Redesigning an antibody Fv against a DUF951 domain-containing protein

The target was a DUF951 domain-containing protein from Clostridium, and the sequence used, which may be one domain of it, was: MMKVFNLGDIVEMKKVHPCGSKDWEIIRLGADIKIKCLGCARIVMLPRVKFDSGVKKIIKENALNKEKGIAKE

The binder was an antibody Fv whose heavy-chain residues carry the prefix H: and light-chain residues L:, numbered sequentially along each chain, while target residues have no prefix; the starting design was: VH: EVQLQQSGAELVRPGALVKLSCKASGFTFTQSNIHWVKQRPEQGLELIGWIIPFDGETIYDPKFQDKASITADTSSNTAYLQLSSLTSEDTAVYYCARGQRGALQYWGQGTTLTVSS VL: DIKMTQSPSSMSASLGESVTITCKASRDKVAPLSWYQQKPWKSPKTLIYYSDMLADGVPSRFSGSGSGQDYSLTISSLESDDTATYYCLQFGGLDGTFGSGTKLELK

Predicted starting complex, target first:
């Protein structure tokens, strides 16, 4: 999926988390992607390739970020 | 088909302890989160805390940390709310709810607790 | 600790009108926001999740909007069945706070 992701986007991942949520907030962009589970607040870091293949869809885009979604690191 | 069936009304004395139950069906209990919500008469909703039945992790609102104890029994698909040192301030309806998609999407019918002096 | 300032606390409106209820968060850090309807003697019912997404089975005359600290629920084409108390909830994993509620009464 060649989708542009922004900080603060809510994405649905293909795999369900043990807390019952599939929804994650993107909190860092870069070579590694940091996501926070919206069911239990657990933070996971994935290589970009693994993140891209694990995303089912973007549920809500964070279009209100005035700064560019600049990847850190 | 998601259902949260709560235990019946309770009438208890001040200083007592009570344990309320919430039996889940229609979803995988160990892939869920269960919340407890308090509503006093003519008052708003207050989040007490929640549990992840998979590993028993609980989180409490600070106001309830010394009042409430939340547990789950994965063999019976049941979450519990225990309330201690009961006072008239604990007279309320207590709901359990399943969190999904950033909201409390499914609610039990509520259990009325009356603490009679 | 997040406060949710919900307003108004109560309101009356006529059938067919449109009303707006607001919730303001006390902090910059924003958790997902949802809206609930509670009728007398009944459990709350989810109307809106993630600020503006309509829950299954909820009529499209309900809509949510907002971001950051300011959120609103709009109910258009009011029906008598809309008499209820409405709550917002800001909820994201570790903590959550309900708004104080808005009683809506149809004339």
């Amino acid at each position: 999926m060649m989708k542009v992701f922004n900080l603060g986007d809510i994405v649905e991942m293909k795999k369900v988390h043990p807390c019952g949520s599939k929804d994650w907030e993107i909190i860092r962009l870069g070579a590694d992607i940091k996501i926070k589970c919206l069911g239990c607040a657990r933070i996971v870091m994935l290589p970009r390739v693994k993140f891209d293949s694990g995303v089912k869809k973007i549920i809500k885009e964070n279009a209100l970020n005035k700064e560019k979604g600049i990847a850190k690191e | 088909e998601v259902q949260l069936q709560q235990s019946g009304a309770e009438l208890v004395r001040p200083g007592a302890l009570v344990k309320l139950s919430c039996k889940a069906s229609g979803f995988t209990f160990t892939q869920s989160n269960i919340h407890w919500v308090k509503q006093r008469p003519e008052q708003g909703l207050e989040l007490i805390g929640w549990i992840i039945p998979f590993d028993g992790e609980t989180i409490y609102d600070p106001k309830f940390q010394d009042k409430a104890s939340i547990t789950a029994d994965t063999s019976s698909n049941t979450a519990y709310l225990q309330l201690s040192s009961l006072t008239s301030e604990d007279t309320a309806v207590y709901y359990c709810a399943r969190g999904q998609r950033g909201a409390l999407q499914y609610w039990g019918q509520g259990t009325t607790l009356t603490v009679s002096s | 600790d997040i406060k949710m300032t919900q307003s108004p606390s109560s309101m009356s409106a006529s059938l067919g009108e449109s009303v707006t209820i607001t919730c303001k968060a006390s902090r910059d850090k924003v958790a997902p926001l949802s809206w609930y309807q509670q009728k007398p003697w009944k459990s709350p019912k989810t109307l809106i999740y993630y600020s503006d997404m309509l829950a299954d089975g909820v009529p499209s005359r309900f809509s949510g909007s907002g971001s950051g600290q300011d959120y609103s629920l709009t109910i258009s084409s009011l029906e008598s069945d809309d008499t209820a108390t409405y709550y917002c909830l800001q909820f994201g994993g570790l903590d959550g706070t309900f708004g104080s509620g808005t009683k809506l009464e149809l004339k």

All structures and outcomes below are computed, not measured: they are predictions of binding, judged by how a model scored each interface.

The first trial combined three heavy-chain mutations: H:threonine 30 to asparagine in CDR-H1, H:phenylalanine 54 to isoleucine in CDR-H2 and H:arginine 101 to phenylalanine in CDR-H3. H:Thr30 had only grazed Pro18, whereas H:Phe54 lay against Pro18 and H:Arg101 formed salt bridges with Glu12 and Asp23. The predicted effect was strongly negative, and the starting design remained the best so far. The model could not place the variant reliably, so no new contacts can be described. A likely reason is that phenylalanine has no charge to offer the two acids, though the three mutations were not separated.

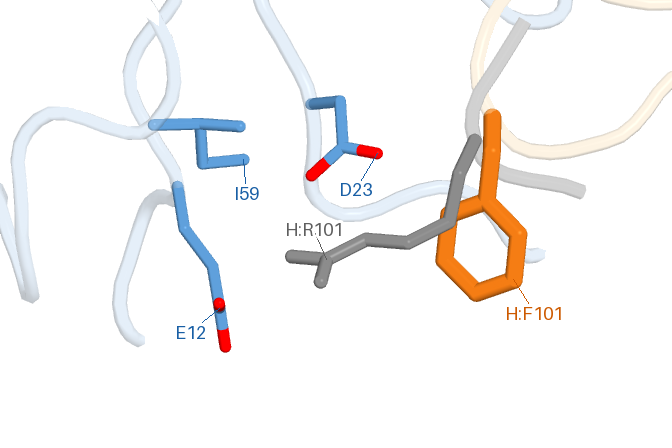
H:arginine 101 to phenylalanine near Glu12, Asp23 and Ile59, with the old side chain gray, the new one orange and the target's residues blue. In every panel, a dashed line is a polar contact in that particular model; a bond that most other predictions lack is treated as absent in the text.

The second trial changed H:glutamine 31 to arginine in CDR-H1 and L:lysine 29 to isoleucine in CDR-L1. H:Gln31 had made slight contact with Val16, Pro18, Cys19 and Gly20, and L:Lys29 had no lasting contact with the target. Predicted binding was essentially unchanged, and neither mutation was kept. H:Arg31 touched the same four residues just as lightly, and L:Ile29 stayed clear of the target, which probably explains the small effect.

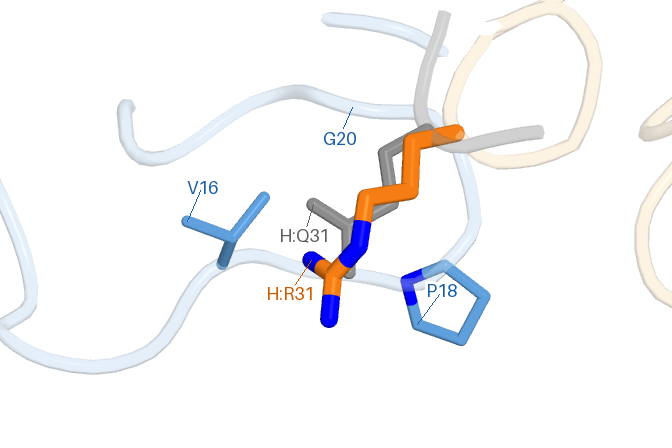
H:glutamine 31 to arginine, shown with Val16, Pro18 and Gly20.

Next, still from the starting design, came H:arginine 101 to tyrosine, L:tyrosine 50 to valine in CDR-L2 and L:leucine 94 to valine in CDR-L3. H:Arg101 held its two salt bridges; L:Tyr50 rested against Ile10, Asp23, Leu38 and Ile59 and hydrogen-bonded to Asp23; L:Leu94 covered Ala41. The variant was far inferior by the score and was dropped. Its predicted placement was too uncertain to read. Valine lacks both the ring and the hydroxyl of tyrosine, and tyrosine lacks the charge of arginine, so either loss may have contributed.

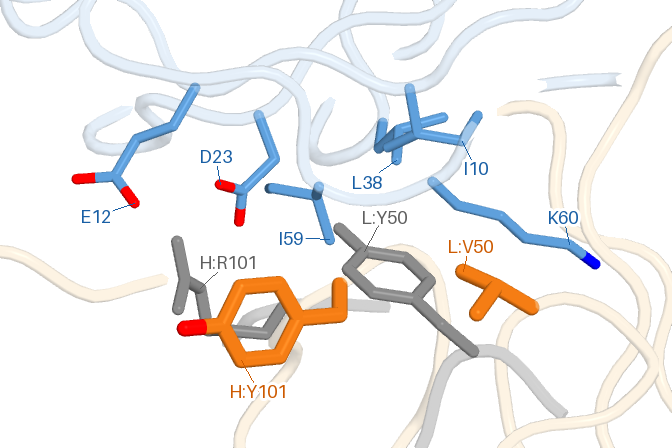
L:tyrosine 50 to valine and H:arginine 101 to tyrosine, among Ile10, Glu12, Asp23, Leu38, Ile59 and Lys60.

The fourth trial paired H:arginine 101 to serine with L:aspartate 52 to asparagine in CDR-L2. The first residue bridged to Glu12 and Asp23, the second to Lys60. Predicted binding was much weaker, leaving the starting design in place. No dependable arrangement of the new side chains emerged. Both replacements are polar but uncharged, which suggests that polarity alone could not stand in for the salt bridges.

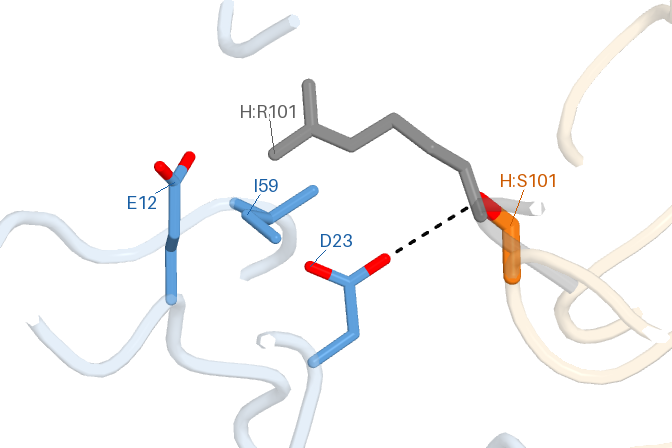
H:arginine 101 to serine, with Glu12, Asp23 and Ile59.

In the fifth trial, H:glutamine 31 to arginine returned, now beside H:glutamate 57 to arginine in CDR-H2. H:Gln31 again began with its light contacts around Pro18, and H:Glu57 had no lasting one. The predicted effect was positive, so both mutations were carried forward as the best design so far. H:Arg57 now hydrogen-bonded to the backbone of Cys40 and lay along Arg42, despite the repulsion expected between two positive charges. H:Trp50 gained contact with Ala41, while H:Asn33 lost its hydrogen bond to the backbone of Cys19. H:Arg31 still touched its surroundings only lightly, so position 57 seems the likelier source of the gain, but the pair was not separated.

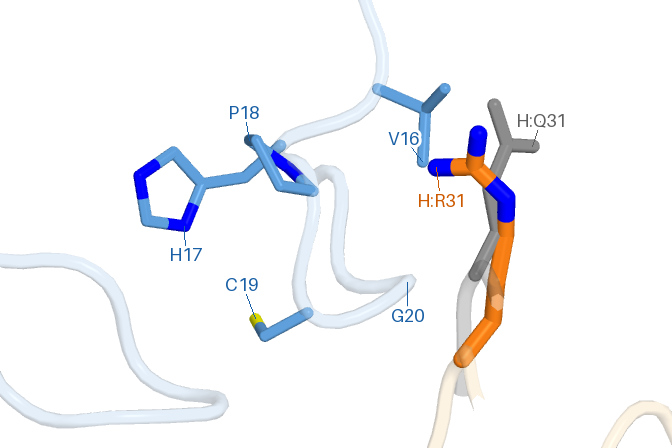
H:glutamine 31 to arginine beside Val16, His17, Pro18, Cys19 and Gly20.

The sixth trial altered that design at H:aspartate 55 to valine and H:arginine 57 to glycine, both in CDR-H2, and at H:arginine 101 to leucine. H:Asp55 formed a salt bridge with Arg42, H:Arg57 held the Cys40 backbone, and H:Arg101 was bridged to Asp23. The outcome was far inferior by the score, and none of the three was kept. The variant had no trustworthy predicted placement. All three replacements removed charge, which may be the common cause, though their shares cannot be told apart.

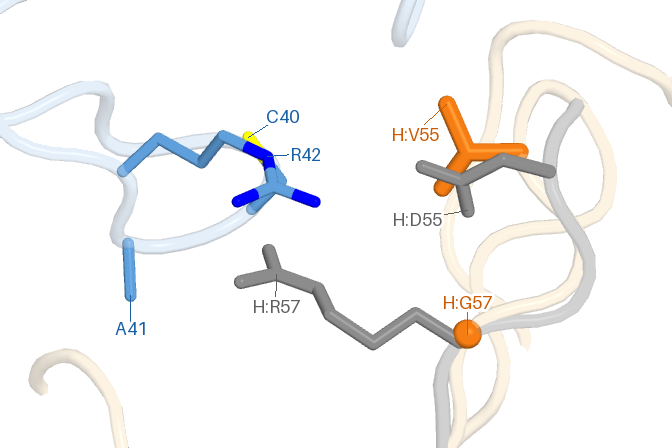
H:arginine 57 to glycine and H:aspartate 55 to valine near Cys40, Ala41 and Arg42, with the variant laid onto the earlier design's pose.

The seventh trial changed H:arginine 101 to histidine and L:aspartate 52 to tryptophan. The arginine was paired with Asp23 and the aspartate with Lys60. The predicted effect was strongly negative, and the best design so far stood. Again the new contacts could not be resolved. Histidine is mostly uncharged at neutral pH and tryptophan is bulky and neutral, so both salt bridges were probably weakened or lost.

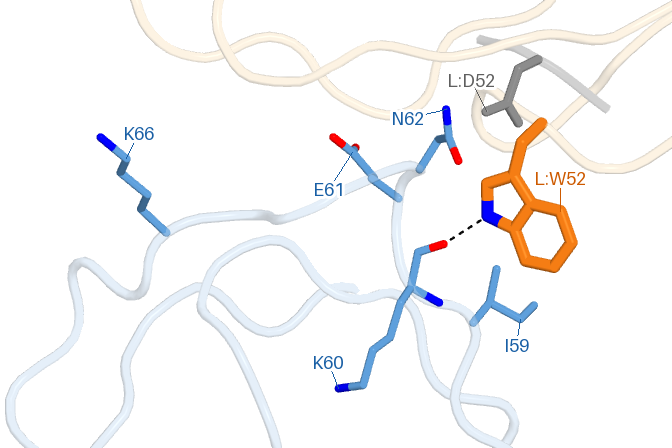
L:aspartate 52 to tryptophan, with Ile59, Lys60, Glu61, Asn62 and Lys66.

Three light-chain mutations followed: L:methionine 53 to isoleucine in CDR-L2, and L:glycine 92 to arginine and L:aspartate 95 to proline in CDR-L3. L:Met53 lay on Ile59 and Lys60, L:Gly92 skimmed Lys36, and L:Asp95 was away from the target. Predicted binding hardly moved, and the mutations were set aside. L:Ile53 made thinner contact with the same two residues, and L:Arg92 sat near the like-charged Lys36. Elsewhere, H:Asn33 regained hydrogen bonds to Cys19 but lost one to the backbone of Gly39, and H:Trp50 left Ala41. Gains and losses may simply have balanced.

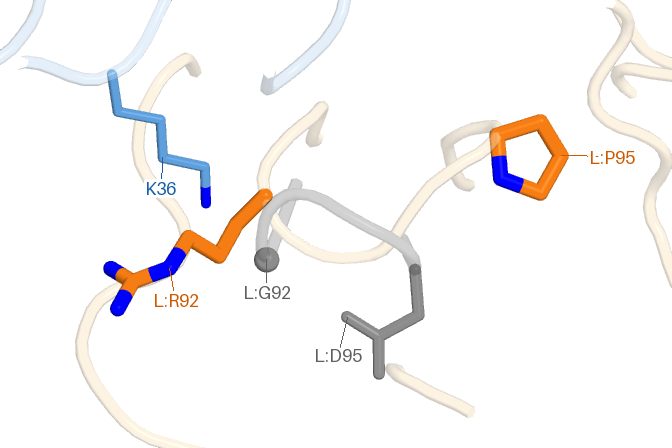
L:glycine 92 to arginine and L:aspartate 95 to proline, with Lys36.

The ninth trial changed H:phenylalanine 54 to methionine, L:tyrosine 50 to glutamine and L:aspartate 52 to threonine. These residues respectively covered Pro18; lined Ile10, Leu38 and Ile59 with a hydrogen bond to Asp23; and bridged to Lys60. Predicted binding was much weaker, and the best design so far was retained. The model offered no firm placement. The variant gave up two aromatic rings and one negative charge, a plausible but undivided explanation.

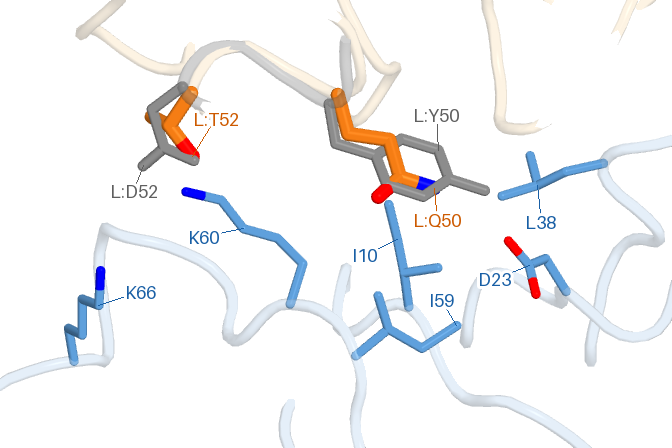
L:tyrosine 50 to glutamine and L:aspartate 52 to threonine near Ile10, Asp23, Leu38, Ile59, Lys60 and Lys66, with the variant laid onto the earlier design's pose.

The tenth trial joined H:glycine 99 to leucine and H:glycine 102 to alanine, both in CDR-H3, with L:glycine 92 to arginine. Neither heavy-chain glycine had a lasting contact, and L:Gly92 only skimmed Lys36. The variant was superior by the score, and all three mutations were carried forward. H:Leu99 now lay against Gly39 and H:Ala102 lightly met Leu38, while L:Arg92 had no settled partner. The added nonpolar surface in CDR-H3 may account for the gain, but no mutation was tested alone.

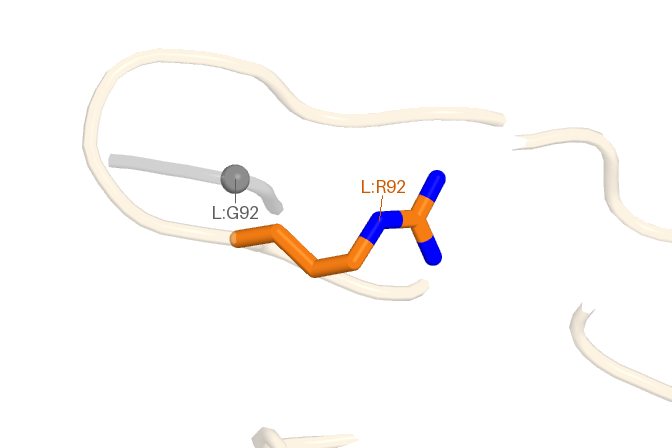
L:glycine 92 to arginine, with no target residue close enough to be drawn.

The eleventh trial made H:asparagine 33 to tryptophan in CDR-H1, H:arginine 57 to glutamate and L:lysine 29 to histidine. H:Asn33 and H:Arg57 hydrogen-bonded to the backbones of Gly39 and Cys40, and L:Lys29 brushed Lys72 and Glu73. The predicted effect was strongly negative, and nothing was kept. The variant could not be placed with confidence. The large tryptophan may not have fitted where asparagine had been, but the other mutations could also have contributed.

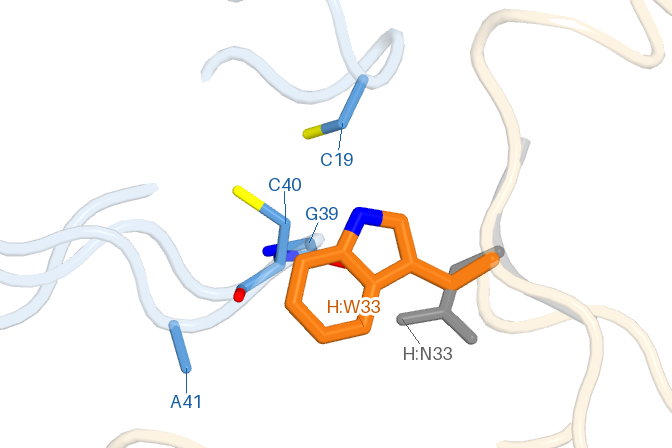
H:asparagine 33 to tryptophan near Cys19, Gly39, Cys40 and Ala41, with the variant laid onto the earlier design's pose.

A related set came next: H:asparagine 33 to tyrosine, H:isoleucine 52 to alanine in CDR-H2 and L:lysine 29 to arginine. H:Asn33 still bonded to the Gly39 backbone, H:Ile52 lay on Cys40, and L:Lys29 had its faint contacts with Lys72 and Glu73. By the score the variant was far inferior, and the best design so far was unchanged. No reliable contacts were predicted. Too much bulk at position 33, too little at 52, or both, could be responsible.

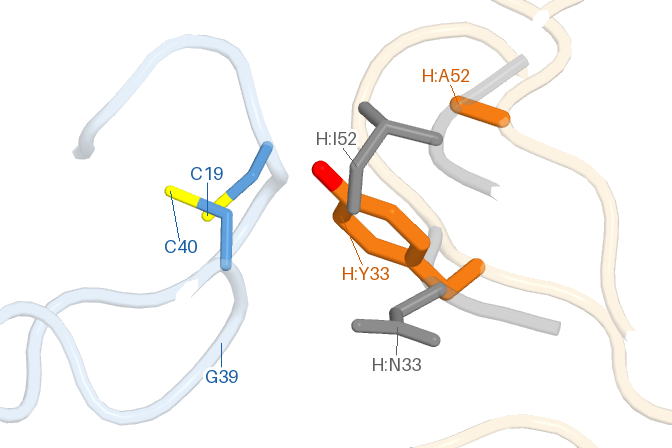
H:asparagine 33 to tyrosine and H:isoleucine 52 to alanine, beside Cys19, Gly39 and Cys40.

The thirteenth trial tried H:isoleucine 52 to valine with L:methionine 53 to isoleucine. H:Ile52 lay on Cys40 and L:Met53 on Ile59. Predicted binding was stronger, and both mutations joined the best design so far. H:Val52 touched both Cys19 and Cys40, L:Ile53 met Ile59 only lightly, and L:Leu94 gained contact with Cys40. The slightly smaller nonpolar side chain at 52 may have suited the cysteines better, although the mutations were made together.

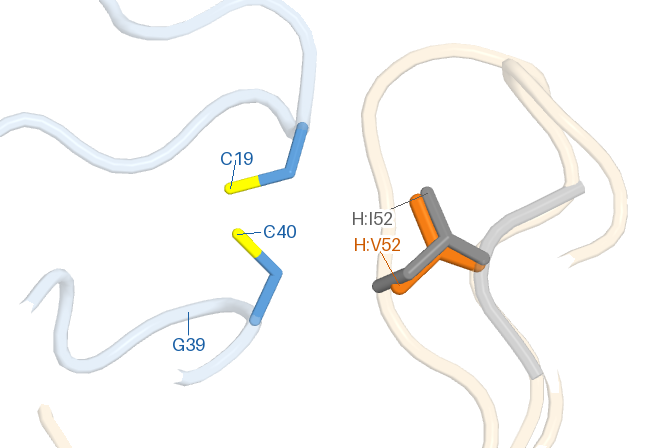
H:isoleucine 52 to valine, with Cys19, Gly39 and Cys40.

The fourteenth trial changed H:asparagine 33 to valine, L:lysine 29 to valine and L:proline 32 to isoleucine, the last two in CDR-L1. H:Asn33 hydrogen-bonded to the Gly39 backbone, L:Lys29 lacked a lasting contact, and L:Pro32 lay on Leu38. The predicted effect was positive, and all three mutations were adopted. H:Val33 lay against Cys19 and Gly39, L:Ile32 moved its contact to Glu25, and L:Val29 remained free of the target. Nearby, L:Val30 reached Glu25 and L:Ala31 reached Lys60, while L:Leu94 lost Cys40. Compact nonpolar contact at H:33 may have more than replaced the hydrogen bond, but the trial does not isolate it.

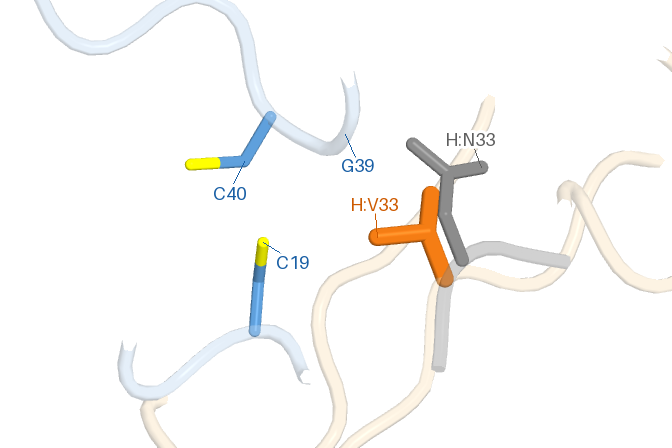
H:asparagine 33 to valine, with Cys19, Gly39 and Cys40.

The fifteenth trial introduced H:arginine 57 to glutamate, H:arginine 101 to histidine and L:isoleucine 32 to phenylalanine. H:Arg57 bonded to the backbone of Cys40 and lay on it, H:Arg101 bridged to Glu12 and Asp23, and L:Ile32 covered part of Glu25. Predicted binding was much weaker, and the mutations were discarded. The new arrangement was too uncertain to interpret. Loss of positive charge beside the two acids is a reasonable suspect.

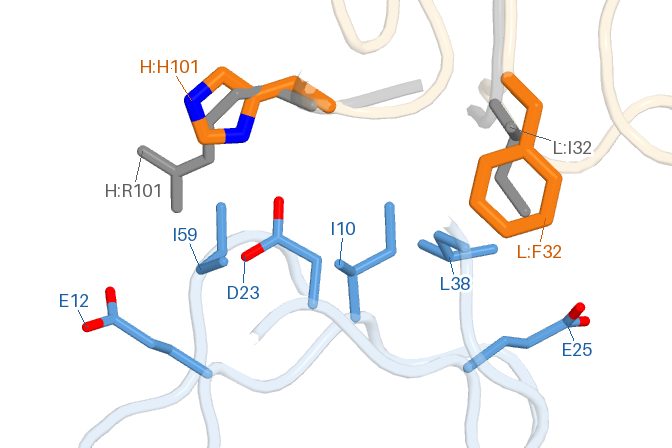
L:isoleucine 32 to phenylalanine and H:arginine 101 to histidine among Ile10, Glu12, Asp23, Glu25, Leu38 and Ile59.

In the sixteenth trial the mutations were H:arginine 31 to methionine, L:valine 30 to tyrosine and L:alanine 31 to tyrosine. H:Arg31 had loose contacts from Val16 to Gly20, L:Val30 lay on Gly8 and Glu25, and L:Ala31 on Lys60. The variant was inferior by the score, by a clear but not extreme margin, and was not kept. H:Met31 settled on Val16 and Gly20, and L:Tyr31 added Asn62 and Ala63, with a hydrogen bond to the Ala63 backbone. Yet L:Tyr30 touched its neighbors only lightly, L:Ile32 left Glu25, and L:Ser51 and L:Arg92 lost hydrogen bonds to Lys60 and Lys36. The bulky tyrosines may have disturbed these neighbors.

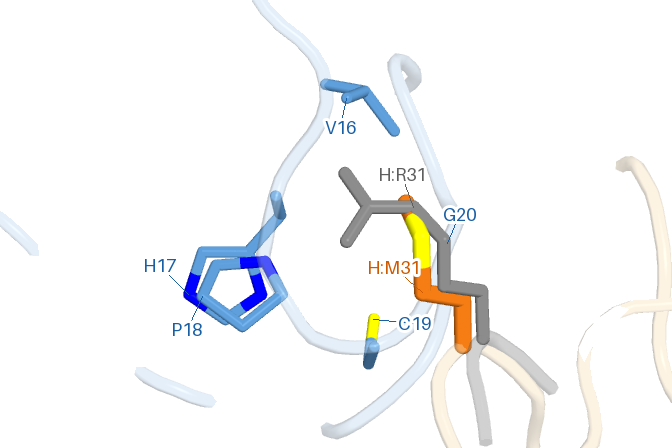
H:arginine 31 to methionine, with Val16, His17, Pro18, Cys19 and Gly20.

The seventeenth trial changed H:proline 53 to valine in CDR-H2 and L:phenylalanine 91 to asparagine in CDR-L3, neither of which had a lasting target contact. Predicted binding was about level, and the best design so far was left alone. Both new residues also stayed away from the target. H:Val52 gained Cys40 while H:Val33 lost Cys19 and Gly39, shifts that do not clearly explain the result.

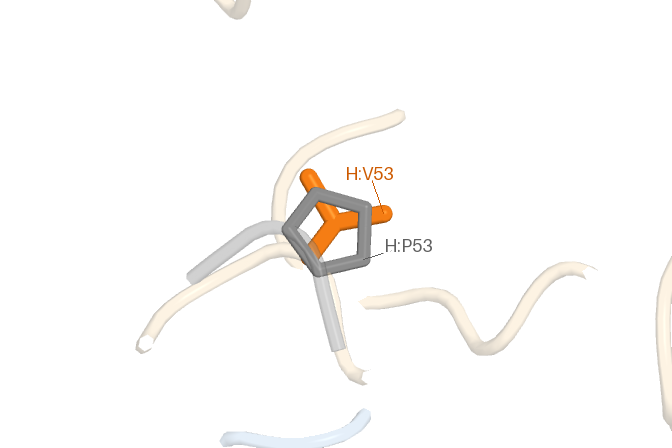
H:proline 53 to valine, with no target residue close enough to be drawn.

The eighteenth trial combined H:phenylalanine 54 to leucine, L:aspartate 28 to isoleucine in CDR-L1 and L:isoleucine 32 to arginine. H:Phe54 covered Pro18, L:Asp28 grazed Asn65, and L:Ile32 lay on Glu25. The predicted effect was strongly negative, and none was retained. L:Arg32 did form salt bridges with Glu25 and Glu73 and touched Leu38, but the binder sat differently on the target, H:Leu54 lost Pro18, and H:Val33 exchanged Cys19 and Gly39 for Cys40. The new charge pairs evidently did not offset the rest of the change in the model.

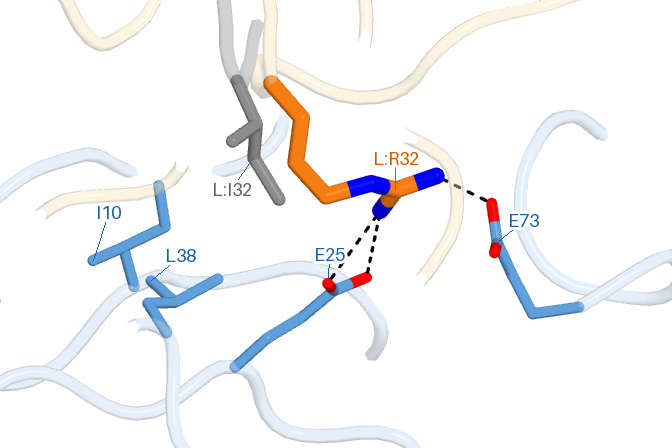
L:isoleucine 32 to arginine, with Ile10, Glu25, Leu38 and Glu73.

The best design overall was therefore the one from the fourteenth trial, predicted to be far superior to the start: VH: EVQLQQSGAELVRPGALVKLSCKASGFTFTRSVIHWVKQRPEQGLELIGWIVPFDGRTIYDPKFQDKASITADTSSNTAYLQLSSLTSEDTAVYYCARLQRAALQYWGQGTTLTVSS VL: DIKMTQSPSSMSASLGESVTITCKASRDVVAILSWYQQKPWKSPKTLIYYSDILADGVPSRFSGSGSGQDYSLTISSLESDDTATYYCLQFRGLDGTFGSGTKLELK

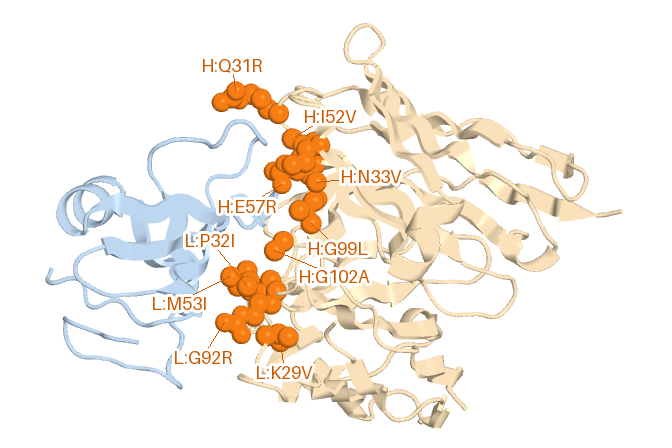
The whole final complex, with the target pale blue, the binder pale orange and the side chains that differ from the start shown as orange spheres.

Taken together, the predictions favor a binder that answers this target's charges and fits closely around its cysteine loops. At H:101, arginine facing Glu12 and Asp23 should be kept: every trial that replaced it, whether with an aromatic, aliphatic, serine or histidine side chain, was strongly negative. At L:52, aspartate opposite Lys60 is favored on the same pattern. At L:50, tyrosine supplies both a ring for Ile10, Leu38 and Ile59 and a hydrogen bond to Asp23; at H:54, phenylalanine covers Pro18, and no aliphatic substitute appeared in a successful trial. These losses always came in combinations, so the weight of each position remains uncertain.

Around Cys19, Gly39 and Cys40, the predictions favor compact nonpolar side chains: valine at H:33 and H:52, and leucine at H:99. Tryptophan or tyrosine at H:33 and alanine at H:52 appeared only in strongly negative trials. Arginine at H:57 is favored for its hold on the Cys40 backbone, even with Arg42 nearby. In CDR-L1, small or medium nonpolar residues at L:30 to L:32 are the safer choice over tyrosine, phenylalanine or arginine. H:53 and L:91, which lie away from the target, seem more open to change. Above all, the predictions warn against trading a buried ring or a paired charge for a side chain that offers neither.